# Swaps in a minibinder against a bacterial zinc/iron-chelating domain-containing protein

The target is a bacterial zinc/iron-chelating domain-containing protein.

Target sequence: MPSTWYLYCCCRIVRYVDINSPSTWTNYREGLCDNCTAKCCQMSCDVTLDDLVRLELIDQFEADEEKPKNIAKRLKKEGYIEHFNIRNTIFTLQRMANRDCVFLDSKTRKCTVYDKRPTSCQTYPEQFSSRKNFCPYERKR

Starting binder: PSLNEIEEKIFEIMVEFEFRNRDPQGERESNILEKRFDRIVKSGDKRGAEELYREFLAAEKKYLQ

Co-folded model of the target and the binder:
Amino acid sequence: MPSTWYLYCCCRIVRYVDINSPSTWTNYREGLCDNCTAKCCQMSCDVTLDDLVRLELIDQFEADEEKPKNIAKRLKKEGYIEHFNIRNTIFTLQRMANRDCVFLDSKTRKCTVYDKRPTSCQTYPEQFSSRKNFCPYERKR
Amino acid sequence: PSLNEIEEKIFEIMVEFEFRNRDPQGERESNILEKRFDRIVKSGDKRGAEELYREFLAAEKKYLQ
Repeated sequence: MPSTWYLYCCCRIVRYVDINSPSTWTNYREGLCDNCTAKCCQMSCDVTLDDLVRLELIDQFEADEEKPKNIAKRLKKEGYIEHFNIRNTIFTLQRMANRDCVFLDSKTRKCTVYDKRPTSCQTYPEQFSSRKNFCPYERKR
Repeated sequence: PSLNEIEEKIFEIMVEFEFRNRDPQGERESNILEKRFDRIVKSGDKRGAEELYREFLAAEKKYLQ
């Protein structure tokens, strides 16, 4: 057998991660996010009023006193949400043209609001994952 | 389309109005339609939502195009 074929094949084997194919995902463990390209931040992120307060996009007075519809109109105009479900009072965080969450730093691939993430992000992938406890981990570089 | 889908389409027009409308009459008309929207959401009146959607589309054509 040509050694060139074998060497060429081995050098070209690159694992890929597809956010639409949970079979390509990794079993989550602590520390995995440290060197990750953050493909999970390209998925839609639904948040509640409480999450918006934690993100400091609204204060508690506005959350208590303002109609959610008006909050959603303002946040959409300001570029923080892309969608609002009025019946369930659920907001979807804005994604940029490259599908990155508005809070993801494109250079570092780190969330700029990591310590005050919405509940869905805090509990992912134990919750809110199509393959429980698995995430689309992809090593940087 | 579901009631939720109709409501989402109406909400998108409301946002476009606030972002792009320059006509005070368009603002007054959209405010009236928005009050009806609040009642539609509370009542779950799908037929009323369909009628309201058509009125928002007509207002969009009149003031934003």

All structures and binding outcomes here are computed predictions, not measurements.

## Lysine in place of Glu7, aspartate in place of Glu18

In the binder's first helix, Glu7 lies against target Ile86 and forms a salt bridge with Arg87, while Glu18 pairs with target Lys73. What happens when both change?

Result: Predicted affinity falls, and the starting design remains the incumbent, the best so far. The mutant has no reliable modelled pose. Lysine may repel Arg87, and the shorter aspartate may miss Lys73, but their effects cannot be separated.

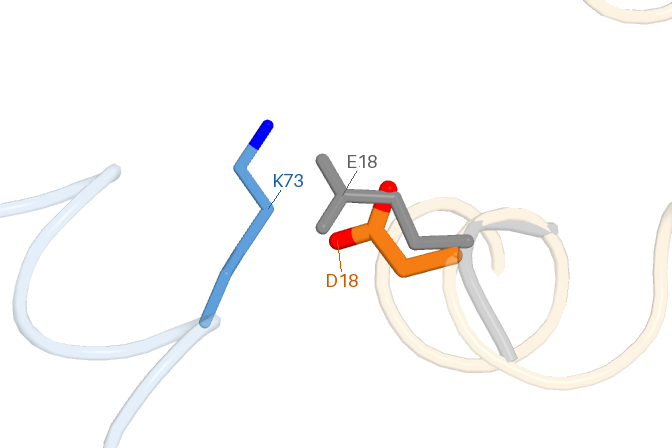
Aspartate in place of Glu18, overlaid on the earlier pose near target Lys73, with the old side chain gray, the new one orange and the target blue. Dashes in these pictures mark polar contacts in a single prediction; only those that persist from model to model count as bonds in the text.

## Isoleucine in place of Phe19

The binder's Phe19, in the first helix, rests on target Lys77. How does a smaller, branched side chain compare?

Result: Predicted affinity rises, making this mutant the incumbent. Ile19 still meets Lys77, and binder Phe11 gains contact with target Lys69. Reduced bulk may let the helix settle more closely.

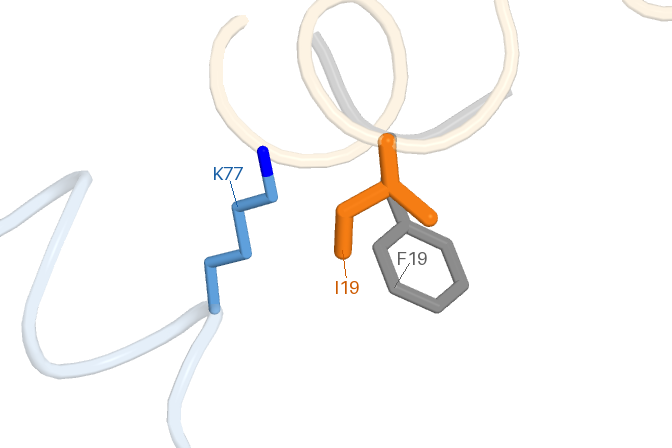
Isoleucine in place of Phe19, beside target Lys77.

## Methionine in place of Glu8

Glu8, in the binder's first helix, touches and hydrogen-bonds to target His83. What does a flexible, nonpolar side chain do here?

Result: The swap is kept, as predicted affinity rises. Met8 lies against target His83 and Asn85, and binder Glu12 now hydrogen-bonds to His83, although binder Asp38 loses its salt bridge to target Lys67. Broader packing probably outweighs that loss.

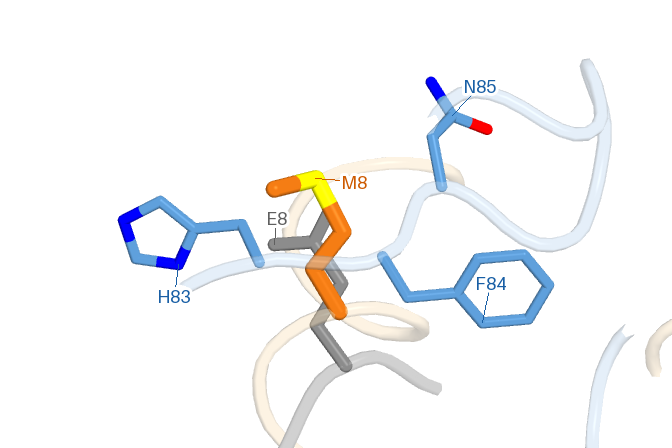
Methionine in place of Glu8, with target His83, Phe84 and Asn85.

## Lysine in place of Glu18

The incumbent's Glu18 forms salt bridges with target Lys73 and Lys77. What follows from reversing its charge?

Result: Predicted affinity falls steeply, and the incumbent stands. No dependable pose emerges, plausibly because the new lysine faces like charges on the target helix.

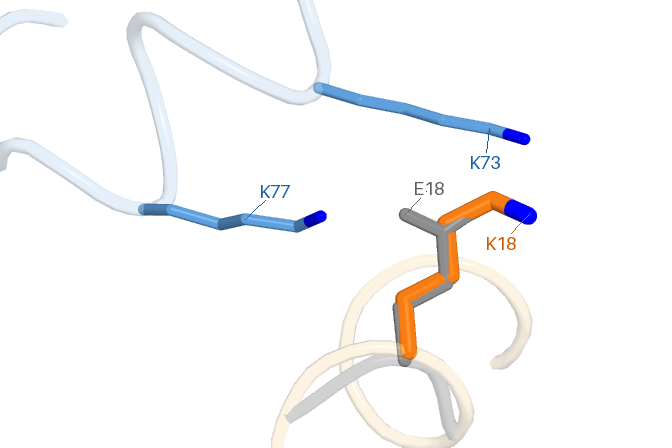
Lysine in place of Glu18, overlaid on the earlier pose near target Lys73 and Lys77.

## Asparagine in place of Glu12, aspartate in place of Glu34

The binder's Glu12, in the first helix, hydrogen-bonds to target His83. Its Glu34, in the second, pairs with target Lys69 and Lys73. How does shortening both, and neutralizing the first, play out?

Result: Predicted affinity rises sharply, and both swaps enter the incumbent. Asn12 only grazes the target, while Asp34 keeps the salt bridges and adds a backbone hydrogen bond with Lys69. Binder Met14 and Val15 gain packing against the target's lysines. The shorter acid may draw the helices closer, though this mutant alone cannot apportion credit.

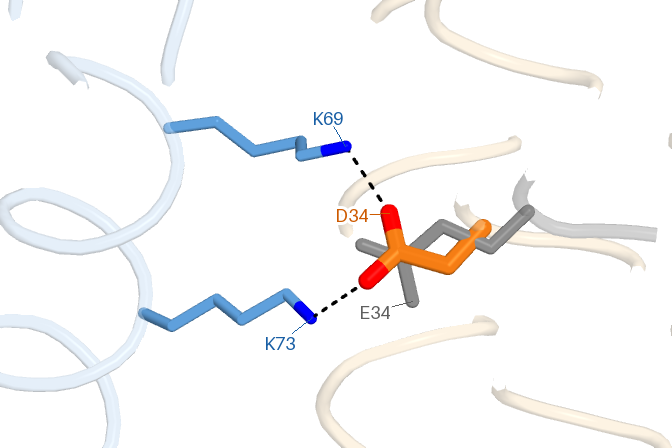
Aspartate in place of Glu34, with target Lys69 and Lys73.

## Phenylalanine in place of Met8, tryptophan in place of Ile40

Binder Met8 sits against target His83 and Asn85, and Ile40, in the binder's second helix, just brushes target Arg87. What do aromatic rings do at these positions?

Result: There is a large fall in predicted affinity, so neither swap is kept. Phe8 touches target Lys76 and His83 but leaves Asn85, Trp40 leans on Arg87, and binder Asp34 loses its backbone hydrogen bond. Either ring might be shifting the binder.

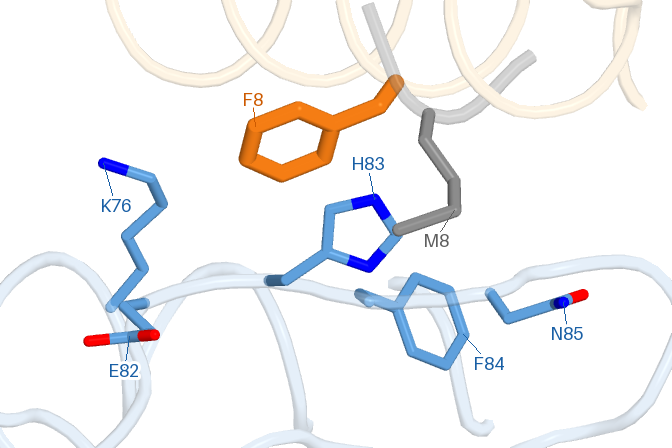
Phenylalanine in place of Met8, with target Lys76, Glu82, His83, Phe84 and Asn85.

## Arginine in place of Glu7

Binder Glu7 meets a target loop, touching Ile86 and pairing with Arg87. How does a long, basic side chain fare?

Result: Predicted affinity falls far below that of the incumbent, which stays. The mutant cannot be placed with confidence. Losing the salt bridge is a likely cause, perhaps compounded by repulsion from Arg87.

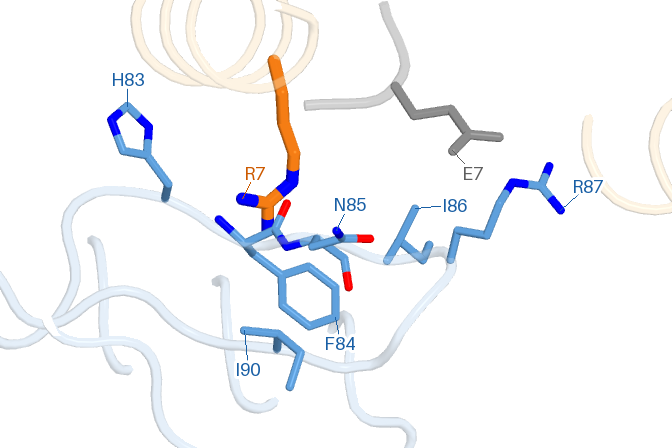
Arginine in place of Glu7, overlaid on the earlier pose near target His83 through Arg87 and Ile90.

## Leucine in place of Phe11

Phe11, midway along the binder's first helix, nestles among target Lys69, Ala72, Lys73, Lys76 and Phe84. What changes with a smaller hydrophobic residue?

Result: The swap is dropped because predicted affinity falls heavily. Leu11 reaches only Lys73, binder Met14 loses its packing against Lys69, and binder Asp34 loses its backbone hydrogen bond. The ring appears to fill a hollow, lined partly by the lysines' hydrocarbon stems, that leucine cannot span.

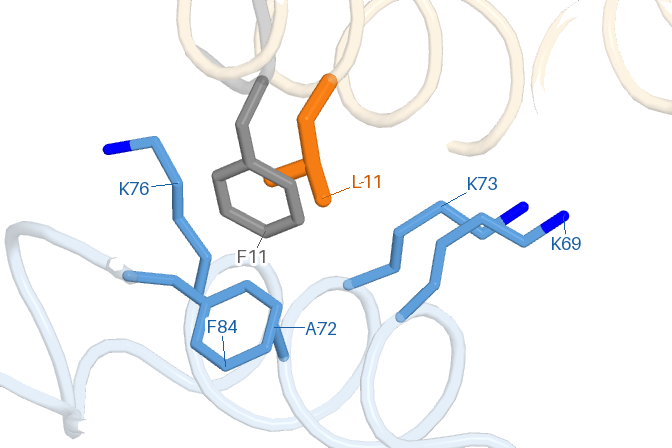
Leucine in place of Phe11, with target Lys69, Ala72, Lys73, Lys76 and Phe84.

## Leucine in place of Glu7, aspartate in place of Asn12

Binder Glu7 pairs with target Arg87, whereas binder Asn12 skims target Lys76, Glu82 and His83. What if the negative charge moves from position 7 to position 12?

Result: Predicted affinity falls a long way, leaving the incumbent in place. There is no trustworthy pose to inspect. The lost Arg87 salt bridge is a reasonable suspect, but the paired swaps leave that open.

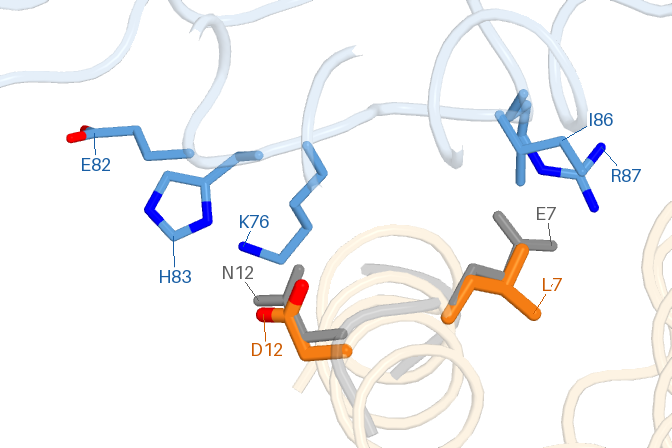
Leucine in place of Glu7 and aspartate in place of Asn12, overlaid on the earlier pose near target Lys76, Glu82, His83, Ile86 and Arg87.

## Aspartate in place of Asn4

Early in the binder's first helix, Asn4 hydrogen-bonds to target Asn85. What does an acid of similar shape do?

Result: Predicted affinity falls, and Asn4 stays. Asp4 forms a salt bridge with target Arg87 and a hydrogen bond with Asn88, but binder Val15, Asp34 and Asp38 each lose an interaction. The new pairing may pull the binder toward the loop at the expense of contacts elsewhere.

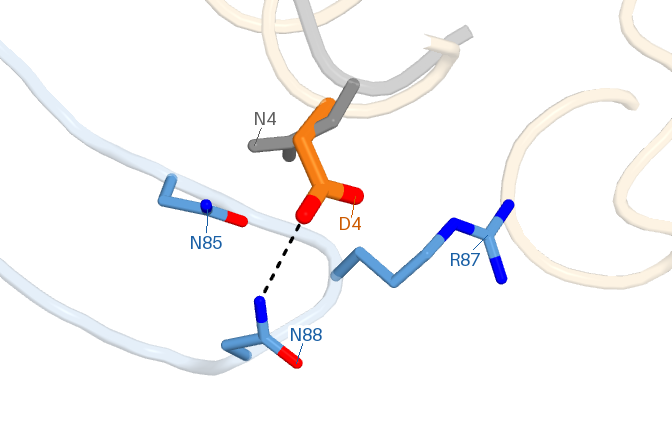
Aspartate in place of Asn4, with target Asn85, Arg87 and Asn88.

## Glutamate in place of Gln25

Gln25, in the binder's second helix, has no consistent contact with the target. What is the effect of adding negative charge there?

Result: Predicted affinity is essentially unchanged, and the incumbent is retained. Glu25 finds no steady partner either, suggesting that an acid must be near the target's basic residues to matter.

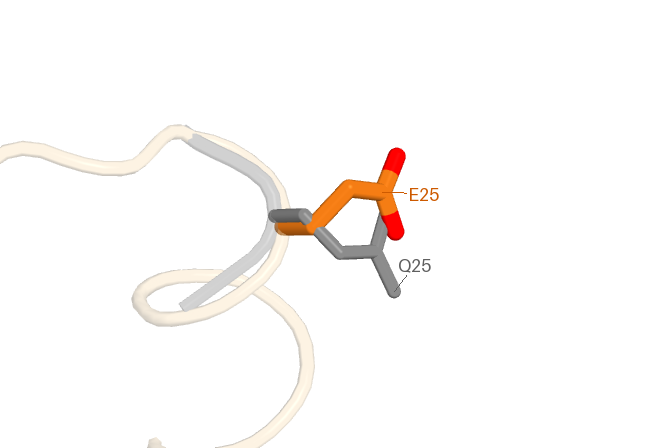
Glutamate in place of Gln25, with no target residue near enough to draw.

## Leucine in place of Glu7

Binder Glu7 both touches target Ile86 and pairs with Arg87. What happens when leucine is the only swap?

Result: Predicted affinity falls sharply, with no convincing pose, so Glu7 stays. Leucine carries no charge, so repulsion alone cannot explain the results at this position. The acid itself seems to be needed.

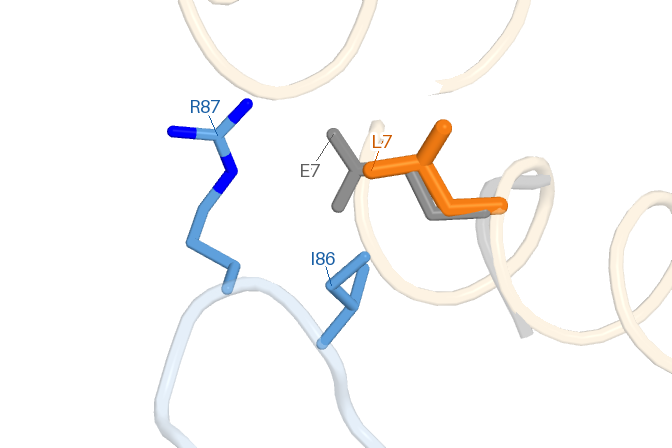
Leucine in place of Glu7, overlaid on the earlier pose near target Ile86 and Arg87.

## Serine in place of Asp38

From the binder's second helix, Asp38 forms salt bridges with target Lys67 and Lys69. How does a small, neutral, polar residue compare?

Result: A steep fall in predicted affinity leaves the incumbent as it is. Ser38 hydrogen-bonds to Lys69, but a hydroxyl is apparently a poor substitute for a negative charge between these lysines.

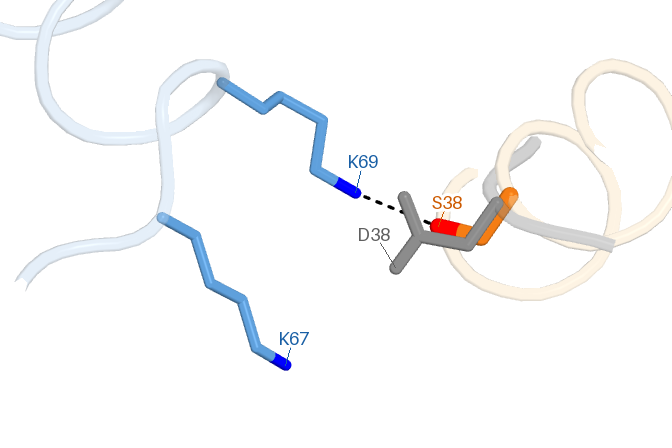
Serine in place of Asp38, with target Lys67 and Lys69.

## Glutamate in place of Asp34

Binder Asp34 pairs with target Lys69 and Lys73 and has a backbone hydrogen bond with Lys69. What does restoring the longer acid do, with binder Asn12 retained?

Result: Predicted affinity falls, and Asp34 is kept. The salt bridges survive, but the backbone hydrogen bond goes, as does some packing by binder Met14 and Val15. Contacts gained elsewhere seem not to compensate, so the shorter acid likely accounts for at least part of the earlier joint gain.

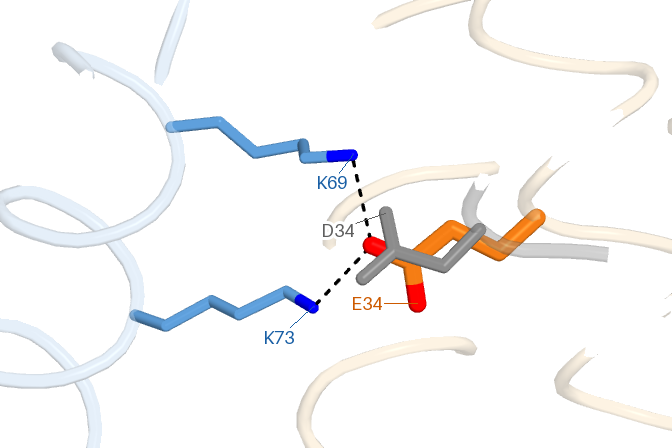
Glutamate in place of Asp34, with target Lys69 and Lys73.

## Aspartate in place of Asn12

Binder Asn12 makes only glancing contact with target Lys76, Glu82 and His83. What does aspartate do on its own?

Result: Predicted affinity holds about level, and the incumbent stays. Asp12 gains a salt bridge with Lys76 and a hydrogen bond with His83, so the contacts do not explain the lack of change. The outcome does point to leucine as the cause of the earlier fall with both swaps.

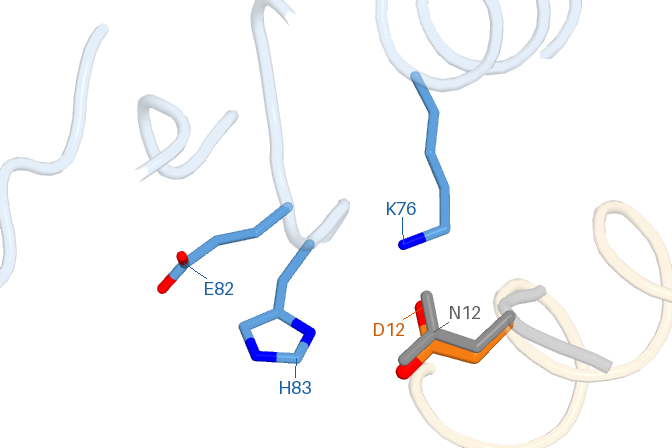
Aspartate in place of Asn12, with target Lys76, Glu82 and His83.

## Tyrosine in place of Val15

Val15, in the binder's first helix, lies against target Lys73, Lys76 and Lys77. How does a large aromatic side chain fare?

Result: Predicted affinity falls greatly, and the swap is discarded. No pose is predicted with confidence. Tyrosine is probably too bulky for the gap between the binder and target helices.

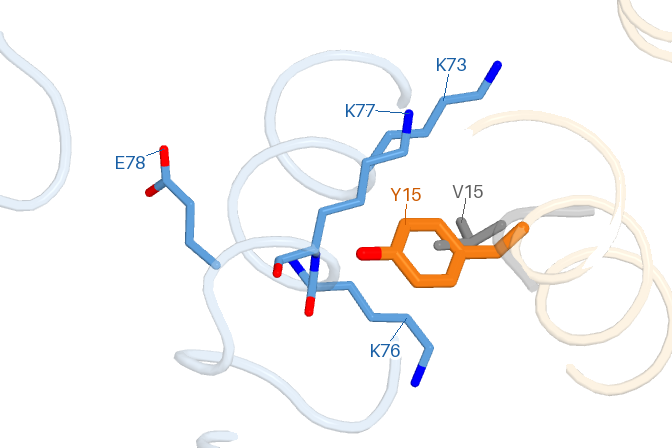
Tyrosine in place of Val15, overlaid on the earlier pose near target Lys73, Lys76, Lys77 and Glu78.

## The final design and what the target wants

The best design overall carries methionine in place of Glu8, asparagine in place of Glu12, isoleucine in place of Phe19 and aspartate in place of Glu34. Its predicted affinity is far above the start's, and its interface is modelled with confidence.

Final binder: PSLNEIEMKIFNIMVEFEIRNRDPQGERESNILDKRFDRIVKSGDKRGAEELYREFLAAEKKYLQ

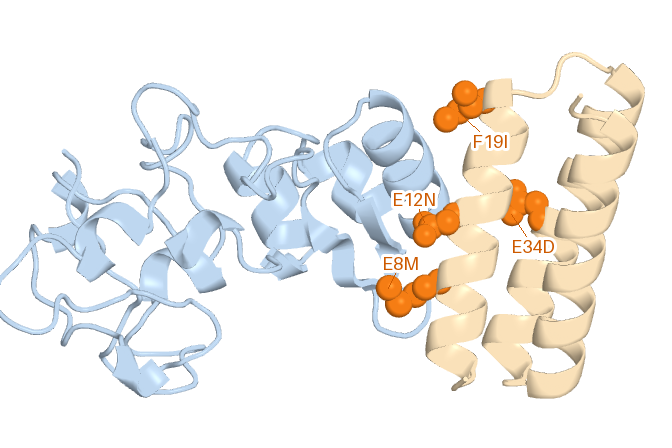
The final complex, with the target pale blue, the binder pale orange and side chains that differ from the start as orange spheres.

The predictions favor a binder that meets this basic surface with well-placed acids: Glu7 for target Arg87, Glu18 for target Lys73 and Lys77, Asp38 for target Lys67 and Lys69, and the short Asp34 for target Lys69 and Lys73.

They also favor nonpolar side chains of fitting size: the ring of binder Phe11, a compact Val15, isoleucine at 19 and a flexible Met8 along the target's strand. Binder Phe37 and Val41 contact target Ile86 but are untested. Position 12 accepts asparagine or aspartate, and position 25 glutamine or glutamate.

The predictions argue against removing or reversing the key negative charges, shrinking Phe11, enlarging Val15, or adding rings at 8 and 40 together. An extra salt bridge, as at binder position 4 or 12, does not by itself raise predicted affinity.